# A minibinder on the helical face of VapC

The binder covers a mostly helical surface of ribonuclease VapC from Acidimicrobiia, where a leucine-rich patch lies among loops, charged side chains and an exposed tyrosine. Every structure and outcome here is a computed estimate, and none is measured.

Target sequence: MSAWPNCVAMSGDQWFLDASAFIKLLVAEPESEELVRLTDGSPLASSDLLRTEARRAVARQPAYVMRSCDELLAGVHKVRLTPALLDRAGRIPGPGLRSLHAIYVACAEQLGDDLAGFVSYDSRQLAAARELGIRTASPGVL

Starting binder, 64 residues: MTKEERIKELKEKLKEVLKDLGDKVFLQIFVDGVRFSIRAKNMNEETYDKALEILKEIAKILSE

The binder meets this surface with two strands, a loop and its second helix. Each round makes substitutions in the incumbent, the best design so far. Residues belong to the binder unless labelled as the target's.

## The strands and the second helix

Round 1 scores Q to L at position 28, E to P at 45 and Y to F at 48; predicted verdict, strongly detrimental. No reliable pose emerges. In the incumbent, Q28 lies against target L25, V36 and L72, while E45 forms a salt bridge with target R67. Proline cannot keep that bridge, and the other substitutions strip polar groups, but their effects are inseparable.

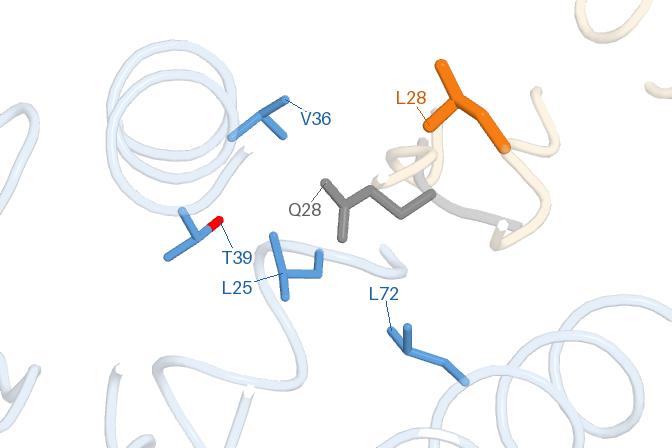
Q to L at position 28 near target L25, V36 and L72, with the old side chain gray, the new orange and target residues blue. The close-ups each come from a single predicted structure, whose polar contacts are dashed; the text follows the consensus of the predictions, so the two can differ.

In round 2, introducing S to F at position 37 and Y to W at 48 is predicted to lower binding. S37 only grazes target V36 and D40, and Y48 rests on target Y64, R67 and S68. Either larger ring might crowd its site, though the variant's placement is too uncertain to tell.

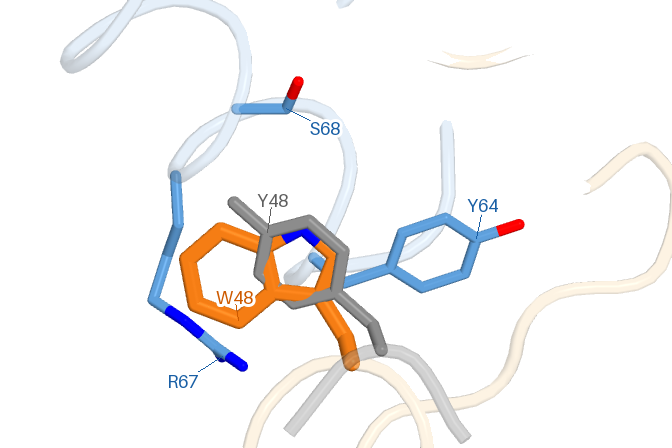
Y to W at position 48 beside target Y64, R67 and S68.

Computationally, the round 3 binder carrying V to P at position 25, F to M at 30 and N to D at 42 binds better than the incumbent and replaces it. P25 reaches target S32 and E33, whereas valine merely brushes target A28. M30 keeps target E71 and L72 but gives up target A74 and G75; position 42 has no lasting contact either way. Elsewhere, L27 gains target A28 and S37 hydrogen-bonds to target D40. A stiffer loop may help seat the strands.

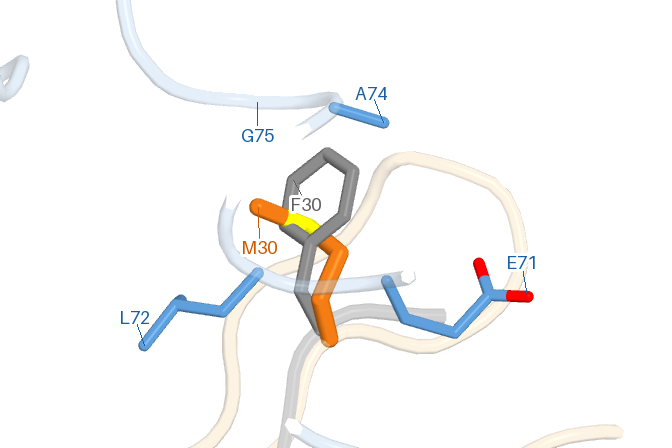
F to M at position 30 beside target E71, L72, A74 and G75.

## Around target Y64

Round 4 scores M to L at position 43 and E to D at 45; predicted verdict, beneficial, and both carry forward. L43 still touches target Y64 but loses a backbone hydrogen bond to it. The shorter D45 holds target Y64 while releasing target A63 and R67. P25 leaves target S32 and E33, F26 meets target E33, and Q28 gains a hydrogen bond to target T39. Since the substituted sites lose contacts, the benefit may arise along the first strand.

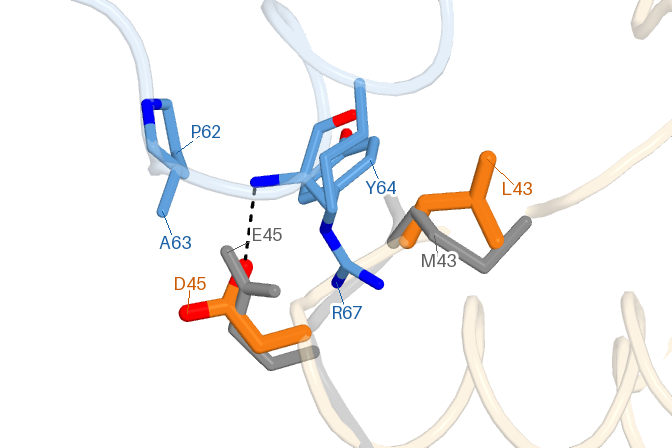
E to D at position 45 and M to L at 43, near target A63, Y64 and R67.

In round 5, introducing M to S at position 30, L to P at 43 and D to E at 45 is expected to lower binding sharply. P43 recovers the backbone bond to target Y64, and E45 the bridge to target R67. However, S30 loses target L72, the binder shifts, and L27 leaves target L26 and V27. Lost hydrophobic packing plausibly outweighs the polar gains.

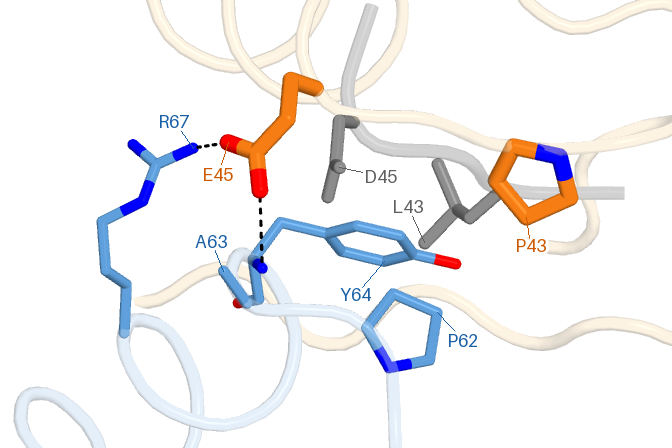
D to E at position 45 and L to P at 43, near target A63, Y64 and R67.

## The strands and their flanking loops

Computationally, the round 6 binder carrying K to I at position 24, Q to K at 28 and D to R at 45 binds far less favorably than the incumbent. It has no dependable pose. Isoleucine removes a positive charge beside target E33, lysine brings one toward target L25 and V36, and arginine adds one near target R67. Each could be electrostatically costly.

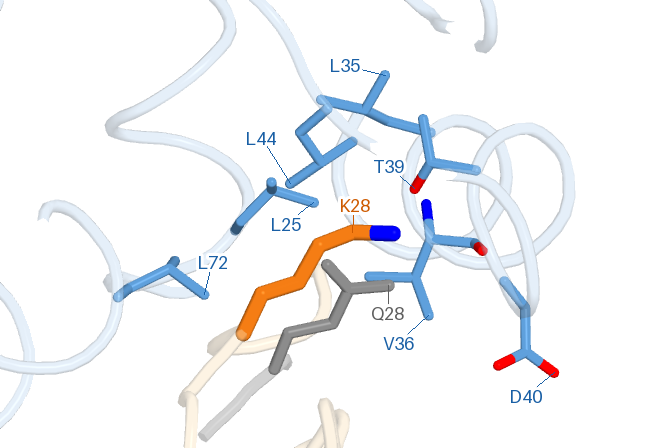
Q to K at position 28, overlaid on the incumbent's pose near target L25, V36 and T39.

Round 7 scores L to I at position 27 and R to F at 35; predicted verdict, strongly detrimental. The variant cannot be placed with confidence. In the incumbent, L27 covers target L26, V27 and A28, and R35 hydrogen-bonds to the backbone of target T39 and S42. Phenylalanine cannot donate those bonds, a likely cost alongside the altered branching at 27.

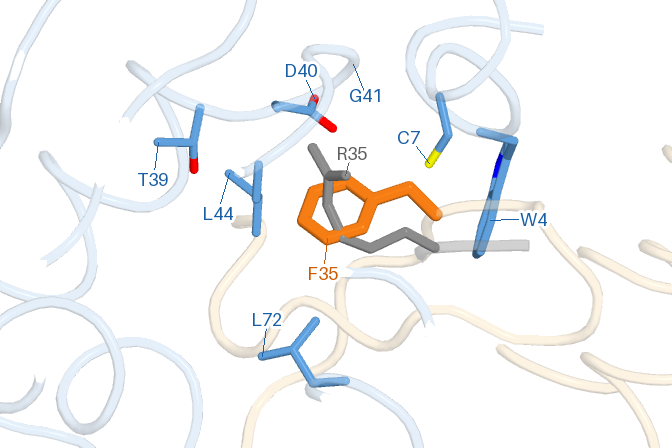
R to F at position 35 near target T39, D40, L44 and L72.

In round 8, introducing K to S at position 24, Q to R at 28 and L to I at 43 is predicted to weaken binding greatly. The old residues touch target E33, L25 and Y64, respectively; the new ones have no trustworthy placement. As in round 6, a long cation may be a poor substitute for glutamine among hydrophobic neighbors.

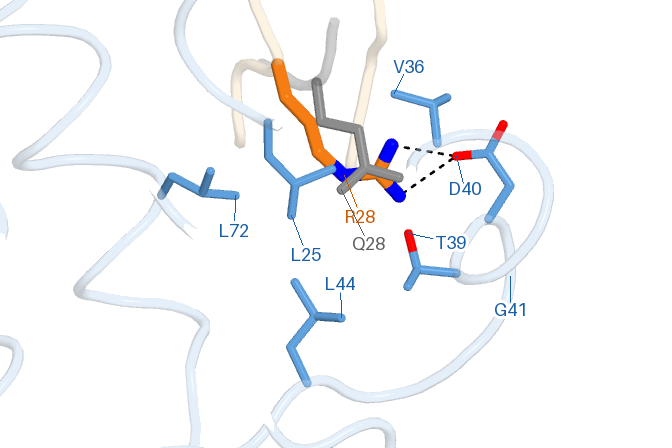
Q to R at position 28 near target L25, V36, T39 and L72.

Computationally, the round 9 binder carrying P to R at position 25, N to M at 44 and D to V at 45 binds much worse than the incumbent. No clear pose forms. The incumbent's P25 rests on target V36, and N44 skims target Y64. Arginine may loosen the loop, while valine's side chain cannot replace the hydrogen bond from D45 to the backbone of target Y64.

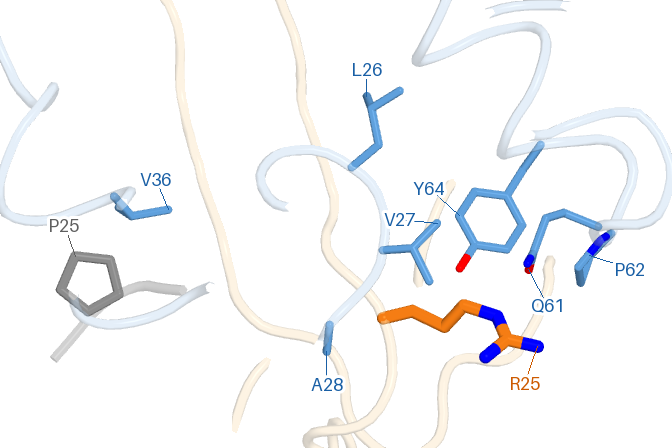
P to R at position 25, overlaid on the incumbent's pose near target V27, A28 and V36.

## Along the target helix bearing R67 and E71

Round 10 scores E to I at position 9, L to D at 21 and D to E at 45; predicted verdict, beneficial, making this the incumbent. The longer E45 regains the bridge to target R67 and a hydrogen bond to the backbone of target A63, while P25 picks up target A28. Positions 9 and 21 make no persistent target contact before or after. Glutamate's reach is the visible explanation, but the other substitutions could act through the binder's fold.

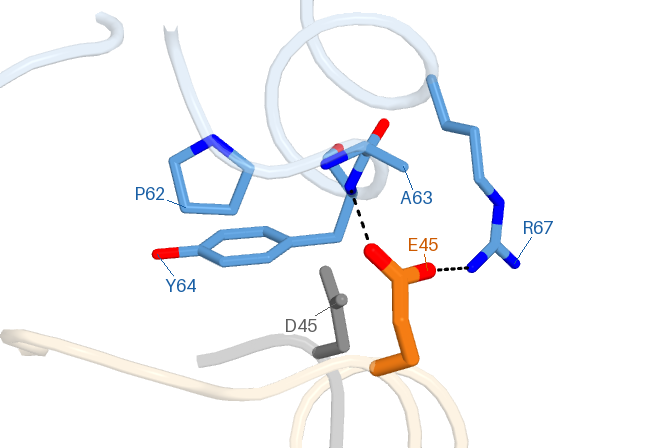
D to E at position 45 beside target A63, Y64 and R67.

In round 11, introducing Q to T at position 28, D to N at 42 and Y to Q at 48 is expected to reduce binding severely. No convincing complex results. D42 has little contact to lose. More probably, threonine falls short of target T39, or glutamine cannot replace the ring lying across target Y64, R67 and S68.

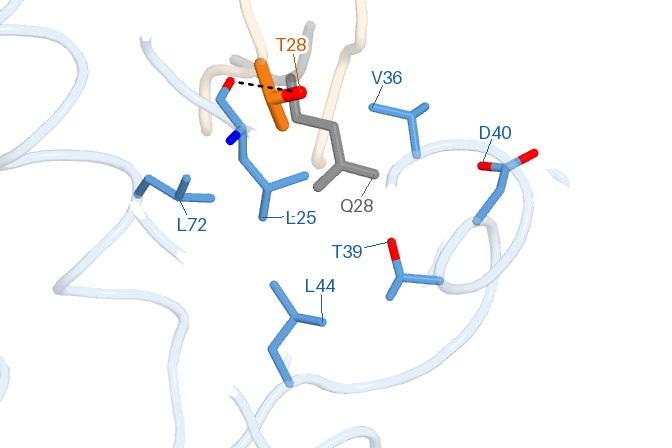
Q to T at position 28 near target L25, V36 and T39.

Computationally, the round 12 binder carrying M to F at position 30 and L to R at 52 binds far less well than the incumbent. F30 touches target E71, L72 and G75, just as methionine does. R52 trades a glancing contact with target R67 for a salt bridge to target E71, and Q28 loses its bond to target T39. These contacts do not readily explain so large a drop.

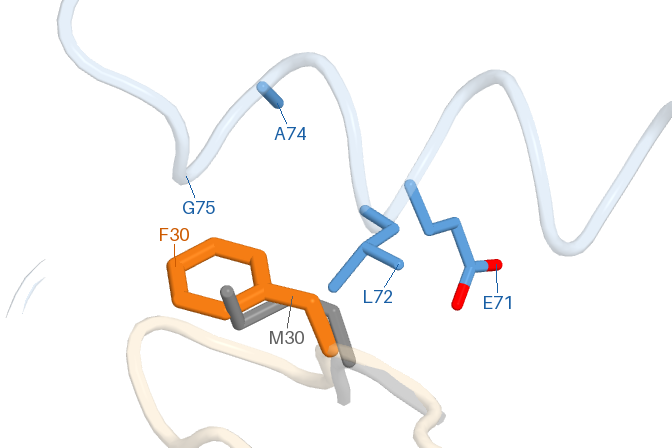
M to F at position 30 beside target E71, L72 and G75.

## Strand contacts across the target's leucine patch and its rim

Round 13 scores S to T at position 37, R to Y at 39 and E to D at 45; predicted verdict, strongly detrimental. T37 keeps the bond to target D40 and adds target V36, but Y39 forfeits arginine's salt bridge with target E33. D45 retains target Y64 and R67 without target A63, and Q28 releases target T39. Because aspartate is tolerated in round 4, the lost bridge at 39 is a reasonable suspect.

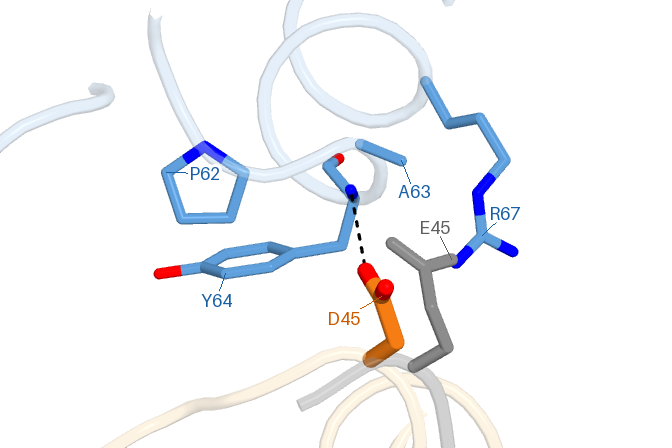
E to D at position 45 beside target A63, Y64 and R67.

In round 14, introducing L to F at position 27, L to I at 43 and N to Q at 44 is predicted to lower binding steeply. F27 keeps target L26, V27 and A28 but loses target L25, and F26 slips off target R37. I43 preserves leucine's contacts, while Q44 drops only a faint one with target Y64. The ring at 27 may keep the strand from seating closely.

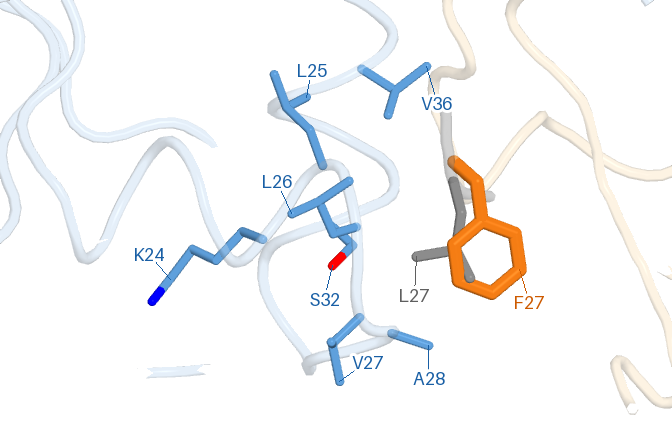
L to F at position 27 near target L25, L26, V27 and A28.

Computationally, the round 15 binder carrying Q to N at position 28 and M to S at 30 binds much less favorably than the incumbent. The binder shifts, and the backbone pairing at 28 moves from target L25 to target L26. N28 loses target V36 and T39, while S30 retains only target L72. The shorter side chains seem unable to hold the strand in register.

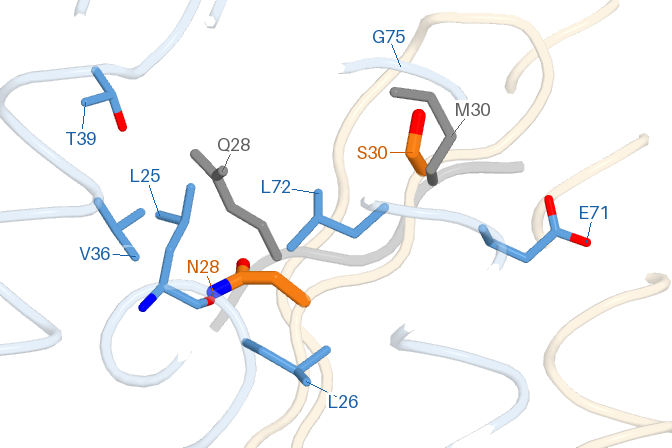
Q to N at position 28 and M to S at 30, near target L25, L26, T39 and L72.

Round 16 scores F to L at position 26 and D to E at 49; predicted verdict, roughly neutral, so the incumbent stays. L26 covers the same target E33, V36 and R37, and E49 maintains the bridge to target R67, suggesting that both sites accept similar chemistry. Hydrogen bonds to target T39 and A63 and a contact with target G75 disappear, so none looks indispensable. I58 also picks up target M1.

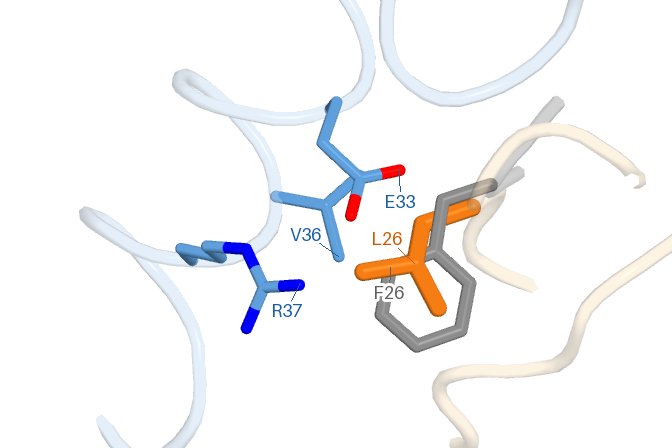
F to L at position 26 beside target E33, V36 and R37.

In round 17, introducing Q to L at position 28, M to Y at 30 and L to F at 43 is expected to cut binding heavily. L28 still touches target L25 but no longer pairs with its backbone. Y30 loses target E71, and F43 loses the backbone bond to target Y64. The pose moves, pulling L27 off target V27 and A28. Added hydrophobic bulk apparently cannot replace the original fit.

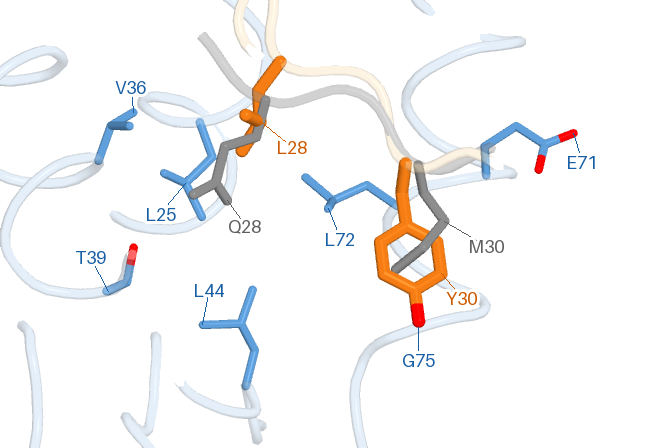
Q to L at position 28 and M to Y at 30, near target L25, V36, E71 and L72.

Computationally, the round 18 binder carrying Q to F at position 28, M to H at 30 and Y to W at 48 binds far worse than the incumbent. F28 keeps the backbone pairing but loses target V36 and T39. H30 leaves target E71 and L72 and bonds to the backbone of target G75, while W48 adds target E71. The binder shifts and L27 again loses target V27 and A28, perhaps because the rings displace the strand.

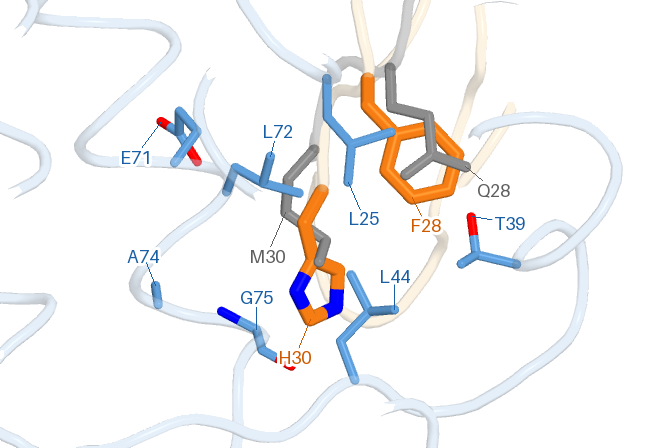
Q to F at position 28 and M to H at 30, near target L25, T39, L72 and G75.

Round 19 scores R to S at position 35, D to Q at 42 and Y to E at 48; predicted verdict, strongly detrimental. The pose is unresolved. Serine is probably too short to span the backbone of target T39 and S42, and glutamate removes the aromatic surface against target Y64. D42 contributes little direct contact.

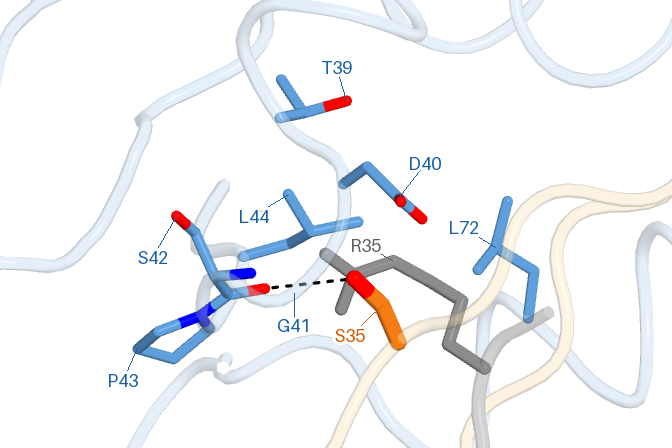
R to S at position 35 near target T39, S42, L44 and L72.

## The whole interface

The best design comes from round 10 and is predicted to bind far better than the start, with a confidently modelled interface. It carries E to I at position 9, L to D at 21, V to P at 25, F to M at 30, N to D at 42 and M to L at 43. Position 45 is back to glutamate.

Final binder: MTKEERIKILKEKLKEVLKDDGDKPFLQIMVDGVRFSIRAKDLNEETYDKALEILKEIAKILSE

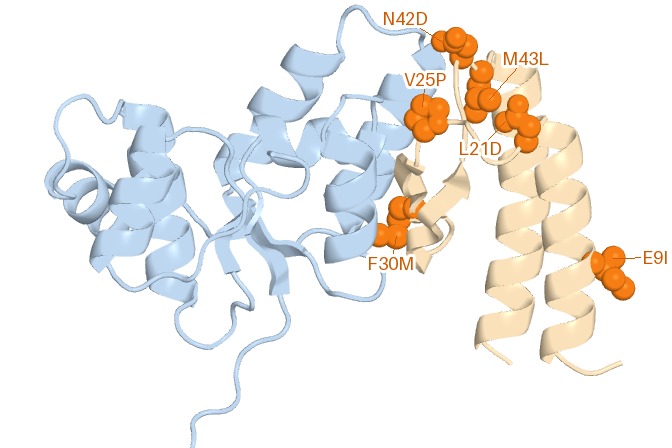
The final complex, with the target pale blue, the binder pale orange and side chains that differ from the start as orange spheres.

The predictions favor a closely seated first strand: leucine at 27 over target L25 through A28, glutamine at 28 pairing with target L25 and reaching target T39, and flexible methionine at 30 against target L72. Proline suits position 25, and position 26 accepts phenylalanine or leucine. On the second strand, they favor arginine at 35 for the target's backbone, a small hydroxyl at 37 for target D40, and arginine at 39 for target E33. Around target Y64 and R67, they favor leucine at 43, tyrosine at 48 and acids at 45 and 49.

Because substitutions always come together, these preferences are inferences. The predictions argue against replacing Q28, R35 or Y48, putting serine or a ring at 30, and removing the acid at 45. They also suggest that an extra salt bridge is a poor trade for disturbing the first strand.